The target is an HTH hxlR-type domain-containing protein from Levilactobacillus namurensis. Its binding site is a tryptophan-rich surface formed by helices and neighboring strands, and the binder is a nanobody.

Target sequence: MTTEALEGLRVVQTLVANPRQWRILLCLMNGPQATAALAPAGTSNRWWLTLGALWGLWRHRLIVFHVKQRVWTLSPTGQSLRPVFTAILACTHTENGG

Starting nanobody: EVQLVESGGRLVRTGGSLRLSCAASGFISSITQVGWFRQAPGKEREVVAAILSRPDTRWHADFVKGRFTISRDNAKNTVYLQMNSLKPEDTAVYYCAAEVEYYRGGEIVTTQYWGQGTQVTVSS

In silico complex, binder last:
Amino acid sequence: MTTEALEGLRVVQTLVANPRQWRILLCLMNGPQATAALAPAGTSNRWWLTLGALWGLWRHRLIVFHVKQRVWTLSPTGQSLRPVFTAILACTHTENGG
Amino acid sequence: EVQLVESGGRLVRTGGSLRLSCAASGFISSITQVGWFRQAPGKEREVVAAILSRPDTRWHADFVKGRFTISRDNAKNTVYLQMNSLKPEDTAVYYCAAEVEYYRGGEIVTTQYWGQGTQVTVSS
């Protein structure tokens, strides 16, 4: 059980390498998002870093780009990560009402 | 390991058009994204537009909205920046940059390569 859980964590960490990628996945769990919505205003370097993070998620088939609608969505594999976020949120007693 | 050469920068009049080219060579299969940056005198370098290698998705900064278009010709390994309705505020050195990923010991490593820049000057 503990060994299996640690193996699962390593697989997830391989698929989602950094906090920016997790932030993108969280945004997409709320529905389709245009690239601009995934890269909030700030220094121009944030846009470059956001595009790099999108590449990493796309490479692992966690997200899909819809060319006609110009939006990103979670793939079926990306949707399979919802229980990870649900479990993390369930561990907090001070869940923000939002 | 990746070389980038910009070209096309020159003096143009306000309202004019210009096309910049960024030709890539070397280990180009490892390029994940290409971007155009610019730096005006006394200002920090800023991203103007970027394009992912896959999927073919593009981003343009708000300050160039509707005026500049990034594109790619995969046969020539070249990324372009079409610049229309040029303004004096667009005067800058324009740089091409590529982000590259490759494997080292089972770990993904990212690095960036930059061109030497091409001067764009927009006269009143």
């Amino acid at each position: 059980m503990t060994t299996e859980a640690l193996e699962g964590l390593r697989v997830v960490q391989t698929l989602v390498a950094n906090p920016r990628q997790w932030r993108i996945l969280l945004c997409l769990m709320n529905g389709p998002q245009a690239t601009a919505a995934l890269a909030p205003a700030g220094t121009s370097n944030r846009w470059w870093l956001t595009l790099g993070a999108l590449w990493g998620l796309w490479r692992h088939r966690l997200i899909v780009f819809h060319v006609k609608q110009r939006v990103w969505t979670l793939s079926p594999t990306g949707q399979s990560l919802r229980p990870v976020f649900t479990a993390i949120l369930a561990c907090t007693h001070t869940e923000n009402g939002g | 390991e990746v070389q980038l050469v910009e070209s096309g920068g020159r003096l143009v009049r306000t309202g004019g058009s210009l096309r910049l080219s960024c030709a890539a060579s070397g280990f180009i299969s490892s390029i994940t994204q290409v971007g155009w940056f610019r730096q005006a005198p006394g200002k920090e370098r800023e991203v103007v537009a970027a394009i992912l290698s896959r999927p073919d998705t593009r981003w343009h900064a708000d300050f160039v909205k509707g005026r500049f278009t990034i594109s790619r010709d995969n046969a020539k390994n070249t990324v372009y920046l079409q610049m229309n309705s040029l303004k004096p505020e667009d005067t800058a050195v324009y740089y091409c940059a590529a982000e590259v990923e490759y494997y080292r010991g089972g770990e993904i490593v990212t690095t960036q390569y930059w061109g030497q820049g091409t001067q764009v000057t927009v006269s009143s």

Every structure and binding outcome here is a computer prediction, not a measurement. Residues are numbered sequentially along each chain, without an antibody numbering scheme.

In the starting model, the three binding loops (CDR1, CDR2 and CDR3) and part of the framework all meet the target. The starting nanobody is the first lead, and each candidate is made from and compared with the current lead.

## Candidate 1

What does V34M+S53I+P55F, spanning CDR1 and CDR2, do?

Result: The combination is predicted to be advantageous and becomes the current lead. Binder Phe55 lies against target Trp58, Phe65 and Trp72, as proline did, and its ring may suit that aromatic cluster better. Binder Met34 only grazes target Trp48, and binder Ile53 has no steady partner. Elsewhere, binder Arg45 gains a backbone hydrogen bond to target Asn45, while some packing on target Trp48 and Trp72 is lost. No single edit can take the credit.

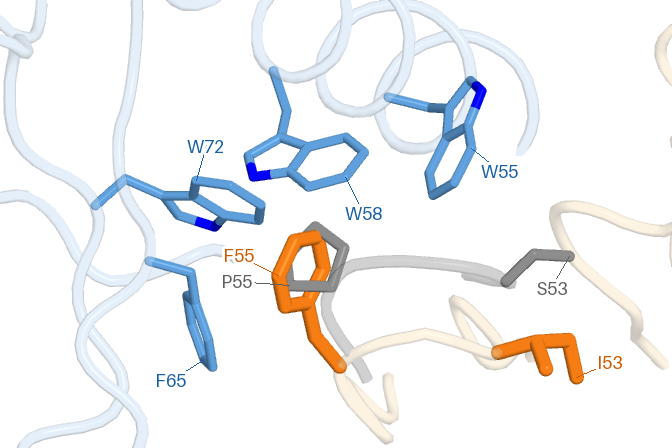
P55F and S53I, with old side chains gray and new ones orange, are shown with target Trp55, Trp58, Phe65 and Trp72 in blue. Each close-up shows one of several predicted models, with close polar atoms joined by dashes; the discussion ignores those that don't recur across predictions.

## Candidate 2

How does F55L+W59D+E101M, in CDR2 and CDR3, fare?

Result: It is strongly disfavored by the calculation, which finds no reliable binding arrangement. The edits remove the binder's Phe55 ring, the Trp59 ring that rests on target Ser44 and Trp47, and the Glu101 charge that pairs with target Arg59. Any of these losses could contribute.

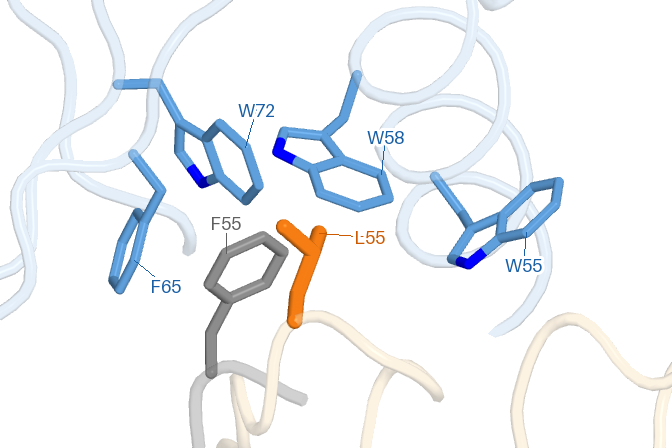
F55L is shown with target Trp55, Trp58, Phe65 and Trp72.

## Candidate 3

What happens when D56L makes an acidic CDR2 position hydrophobic?

Result: This is a poorer predicted binder. Binder Asp56 makes a backbone hydrogen bond to target Arg70, whereas leucine hardly reaches that residue. The side chain may influence how the loop presents its backbone.

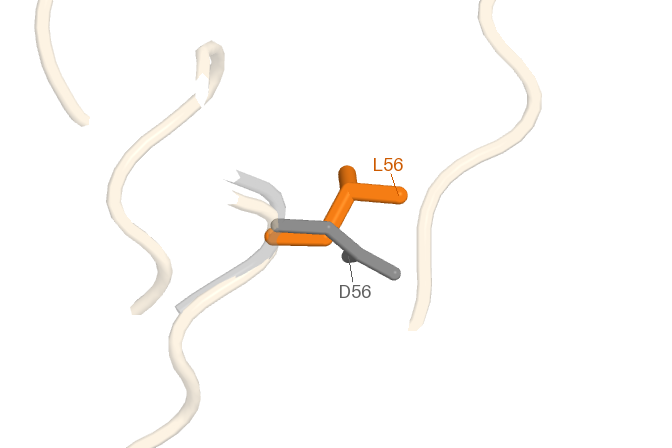
D56L is shown with no target residue near enough to draw.

## Candidate 4

How does Q33I, replacing an amide in CDR1, compare?

Result: The edit is predicted to be tolerated, and the lead stays. Binder Ile33 keeps glutamine's packing against target Trp48 and Leu51 but loses its hydrogen bond to the Trp48 backbone. Binder Gln112 also leaves that tryptophan, while binder Glu99 gains a hydrogen bond to it, perhaps compensating.

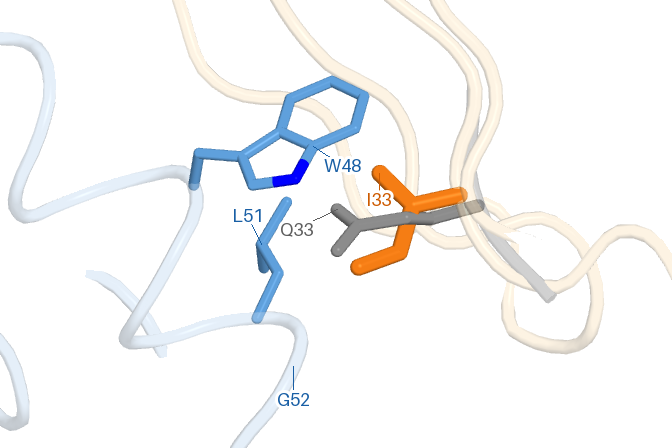
Q33I appears beside target Trp48, Leu51 and Gly52.

## Candidate 5

What follows from R54M, which removes a CDR2 charge?

Result: Predicted binding is about the same, and the edit is not kept. Arginine and methionine both lie against target Trp55 and Trp58, suggesting that a long side chain serves here with or without a charge.

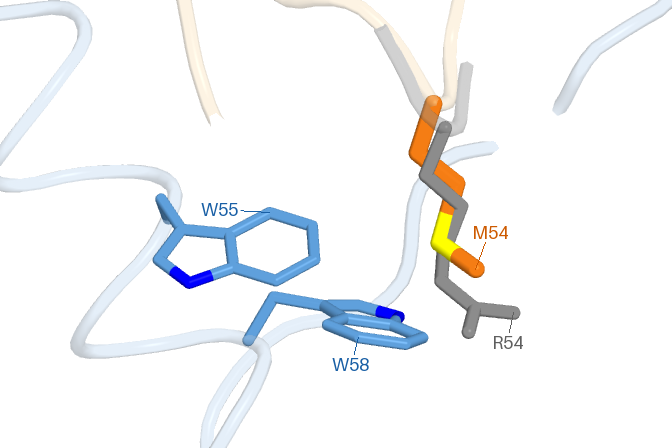
R54M is shown with target Trp55 and Trp58.

## Candidate 6

What is the effect of T32V in CDR1?

Result: The calculation neither favors nor disfavors it, so the lead stands. Valine resembles threonine in shape and keeps the contact with target Trp55, so the hydroxyl seems dispensable. A new hydrogen bond from binder Gln112 to target Trp48 brings no evident benefit.

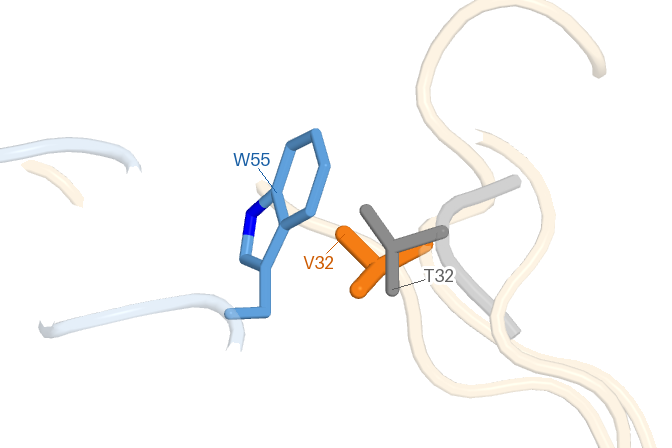
T32V appears beside target Trp55.

## Candidate 7

Where does Q33V+F55L+W59R stand against the current lead?

Result: It is predicted to be damaging. Binder Arg59 reaches target Thr35, Ala36, Trp47 and Leu51 and hydrogen-bonds to the backbone of target Ala39. However, binder Val33 loses the hydrogen bond to target Trp48, binder Leu55 loses target Phe65, and binder Glu101 no longer hydrogen-bonds to target Trp55. The new contacts apparently fail to repay such losses.

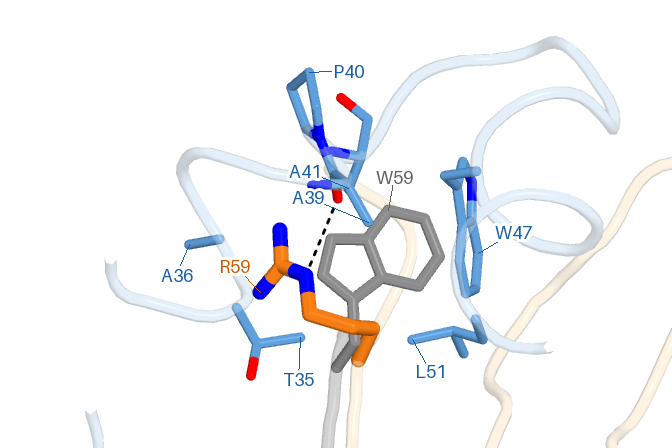
W59R is shown with target residues including Thr35, Ala36, Ala39, Trp47 and Leu51.

## Candidate 8

What does T32K, adding a positive charge to CDR1, do?

Result: Lysine is disfavored by the calculation. It still touches target Trp55, and although binder Gln112 loses target Trp48, that also happens with the tolerated Q33I. The contacts do not explain this outcome.

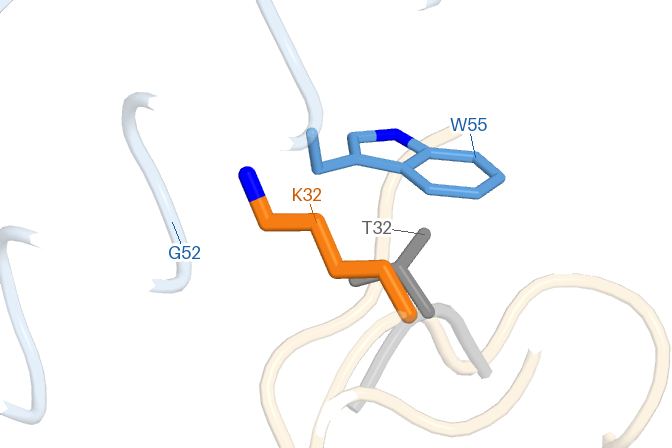
T32K appears with target Gly52 and Trp55.

## Candidate 9

How does G35T+A50K+E99F, with an edit in each loop, fare?

Result: It is a much poorer predicted binder, and the model cannot place it with confidence. In the lead, binder Ala50 rests against target Trp48, while binder Gly35 and Glu99 brush it. Enlarging all three plausibly crowds out that ring, though their effects cannot be separated here.

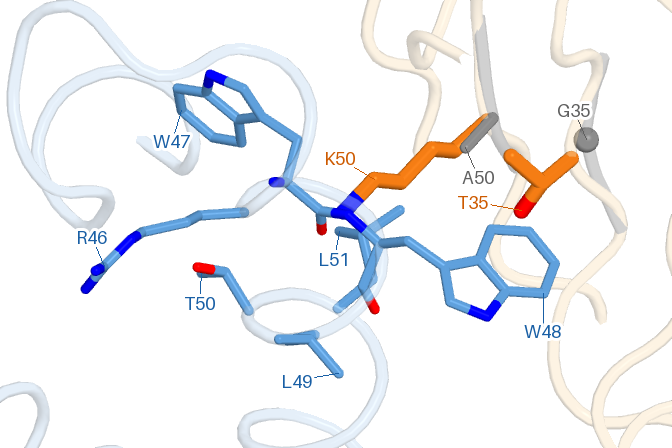
A50K and G35T, laid onto the lead's pose, are shown with target Arg46 through Leu51.

## Candidate 10

What comes of A97I at the base of CDR3?

Result: The edit is favored by the calculation and joins the current lead. Both alanine and isoleucine contact target Trp48, but the larger hydrophobic side chain probably fits against the ring more fully. The gain comes even though binder Gln112 loses its contact with the same tryptophan.

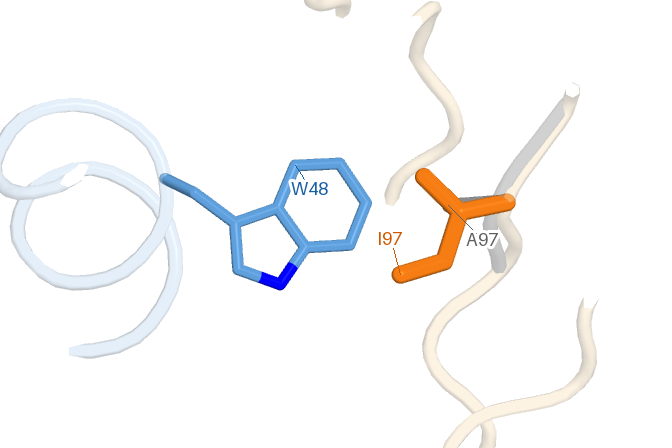
A97I is shown beside target Trp48.

## Candidate 11

How does D56E+E101D+I108R, in CDR2 and CDR3, compare?

Result: The set is predicted to be severely damaging. Binder Glu56 preserves the backbone hydrogen bond to target Arg70. The shorter binder Asp101 still hydrogen-bonds to target Trp55, but loses its packing there and the salt bridge with target Arg59. Binder Arg108 brings a positive charge near that same arginine, where isoleucine had rested. Trading attraction for repulsion is a likely cause, although no edit is isolated.

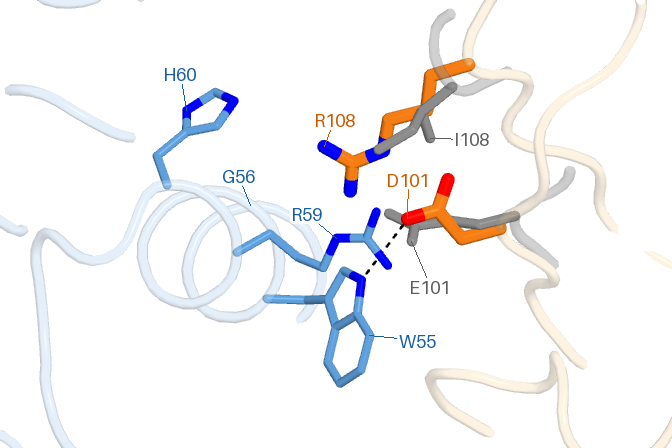
E101D and I108R appear with target Trp55, Gly56, Arg59 and His60.

## Candidate 12

What happens when G35A adds a methyl group in CDR1?

Result: The calculation strongly disfavors it. Binder Gly35 lightly touches target Trp48, while alanine makes no lasting target contact. So small a contact change hardly explains the drop. Glycine may leave essential room for the ring or for neighboring binder side chains.

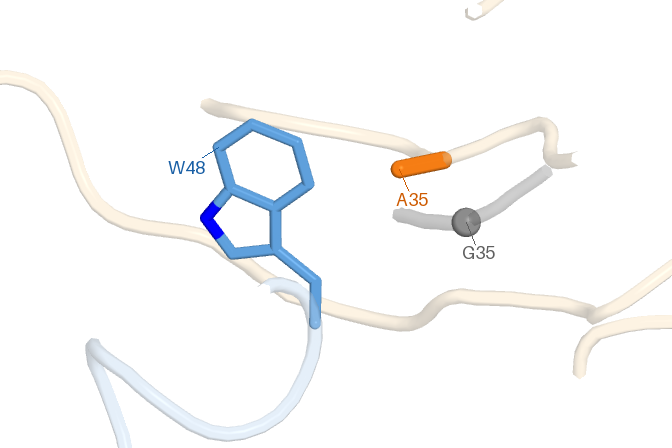
G35A is shown with target Trp48.

## Candidate 13

What is the effect of T32F+M34I+E101W, in CDR1 and CDR3?

Result: This candidate is a poorer predicted binder. Binder positions 32 and 34 keep their partners. Binder Trp101 lies against target Trp55 and Arg59, but without glutamate's hydrogen bond and salt bridge. Binder Tyr103 gains a hydrogen bond to target Arg59, while binder Arg54 and Phe55 lose target Trp55. The missing charge pair may matter, but the other edits could too.

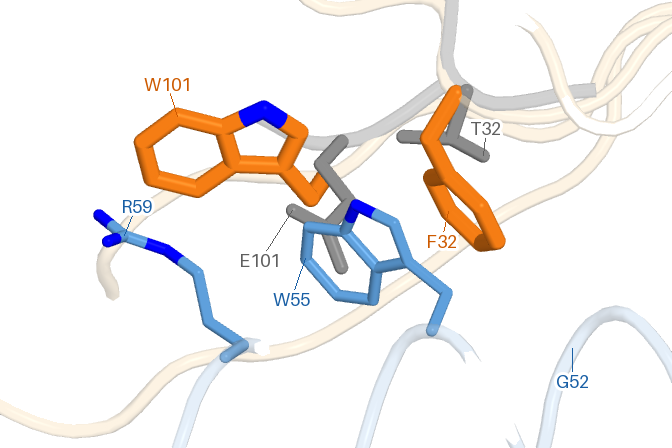
E101W and T32F appear with target Gly52, Trp55 and Arg59.

## Candidate 14

How does A50V+R54H+D56T, all within CDR2, fare?

Result: It is predicted to be highly damaging, and no dependable complex emerges. Binder Val50 may crowd target Trp48. The other edits alter residues that met target Trp55, Trp58 and Arg70, so the cause remains uncertain.

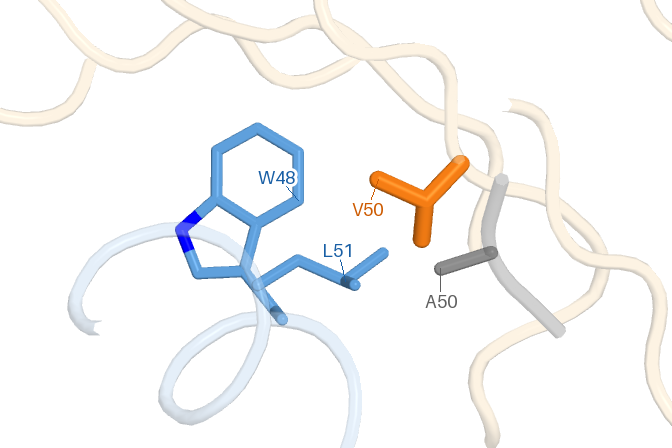
A50V is shown with target Trp48 and Leu51.

## Candidate 15

What does A50Y, placing an aromatic ring in CDR2, do?

Result: Tyrosine makes a far poorer predicted binder, with no trustworthy placement on the target. Alanine's contact with target Trp48 probably leaves little spare room, an inference that also fits the candidates carrying lysine or valine here.

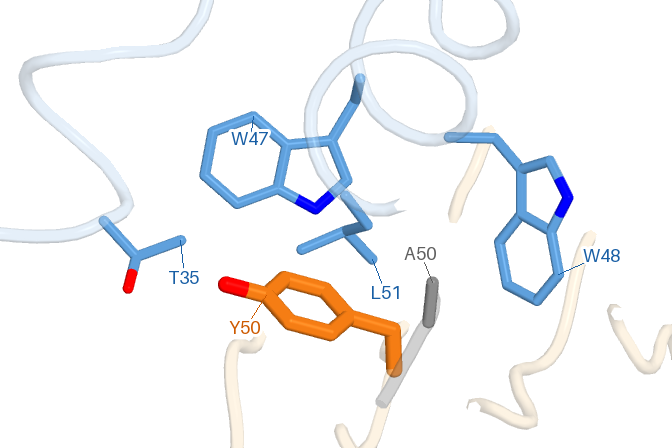
A50Y appears with target Thr35, Trp47, Trp48 and Leu51.

## Candidate 16

What follows from T57I, which removes a CDR2 hydroxyl?

Result: The edit is predicted to be advantageous and is carried forward. Binder Thr57 contacts only target Thr35, whereas isoleucine also reaches target Phe65 and Trp72, plausibly covering more of the aromatic cluster. Binder Glu101 additionally gains packing against target Arg59.

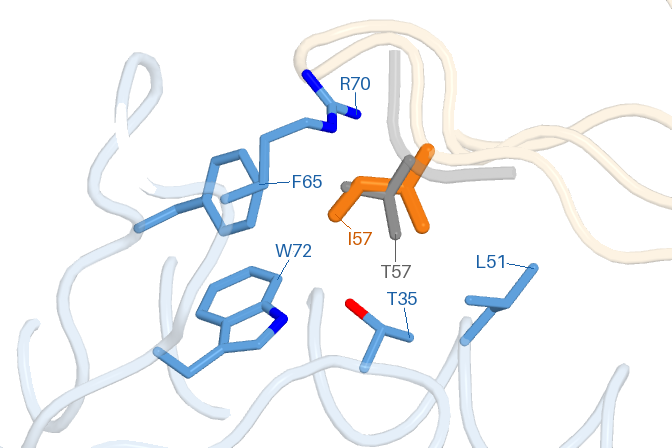
T57I is shown with target Thr35, Leu51, Phe65, Arg70 and Trp72.

## The resulting design

The best design overall is candidate 16, carrying V34M+S53I+P55F+T57I+A97I. It is a much better predicted binder than the starting nanobody, and its interface is modelled with confidence.

Final sequence: EVQLVESGGRLVRTGGSLRLSCAASGFISSITQMGWFRQAPGKEREVVAAILIRFDIRWHADFVKGRFTISRDNAKNTVYLQMNSLKPEDTAVYYCIAEVEYYRGGEIVTTQYWGQGTQVTVSS

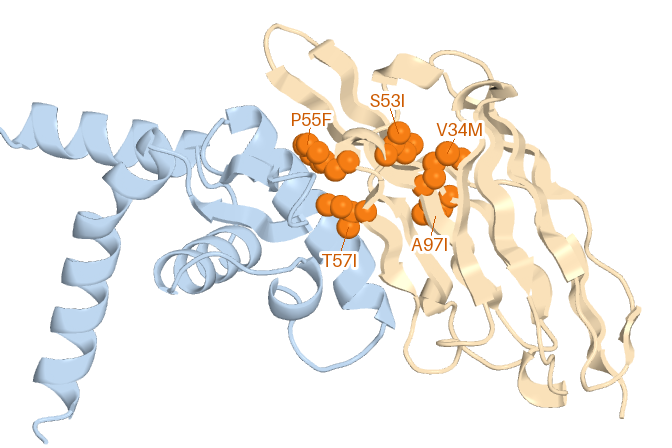
The whole final complex shows the target in pale blue and the binder in pale orange, with side chains changed from the start as orange spheres.

Around target Trp48, the predictions favor a closely fitted pocket, with binder Gly35 and Ala50 kept small and Phe37 and Ile97 supplying hydrophobic walls. Added bulk is favored at binder position 97 but strongly disfavored at 35 and 50.

Over target Trp58, Phe65 and Trp72, they favor hydrophobic cover from binder Phe55 and Ile57, with binder Asp56 keeping its backbone hydrogen bond to target Arg70. Binder Trp59 is retained against target Trp47, although the evidence for binder positions 55 and 59 comes only from combined edits.

Near target Trp55 and Arg59, combined edits likewise point to keeping the long, acidic Glu101 on the binder and avoiding a positive charge at its position 108. The binder has more freedom at 33 and 54, which accept isoleucine and methionine respectively, and at 32, where the predictions allow threonine or valine but disfavor lysine.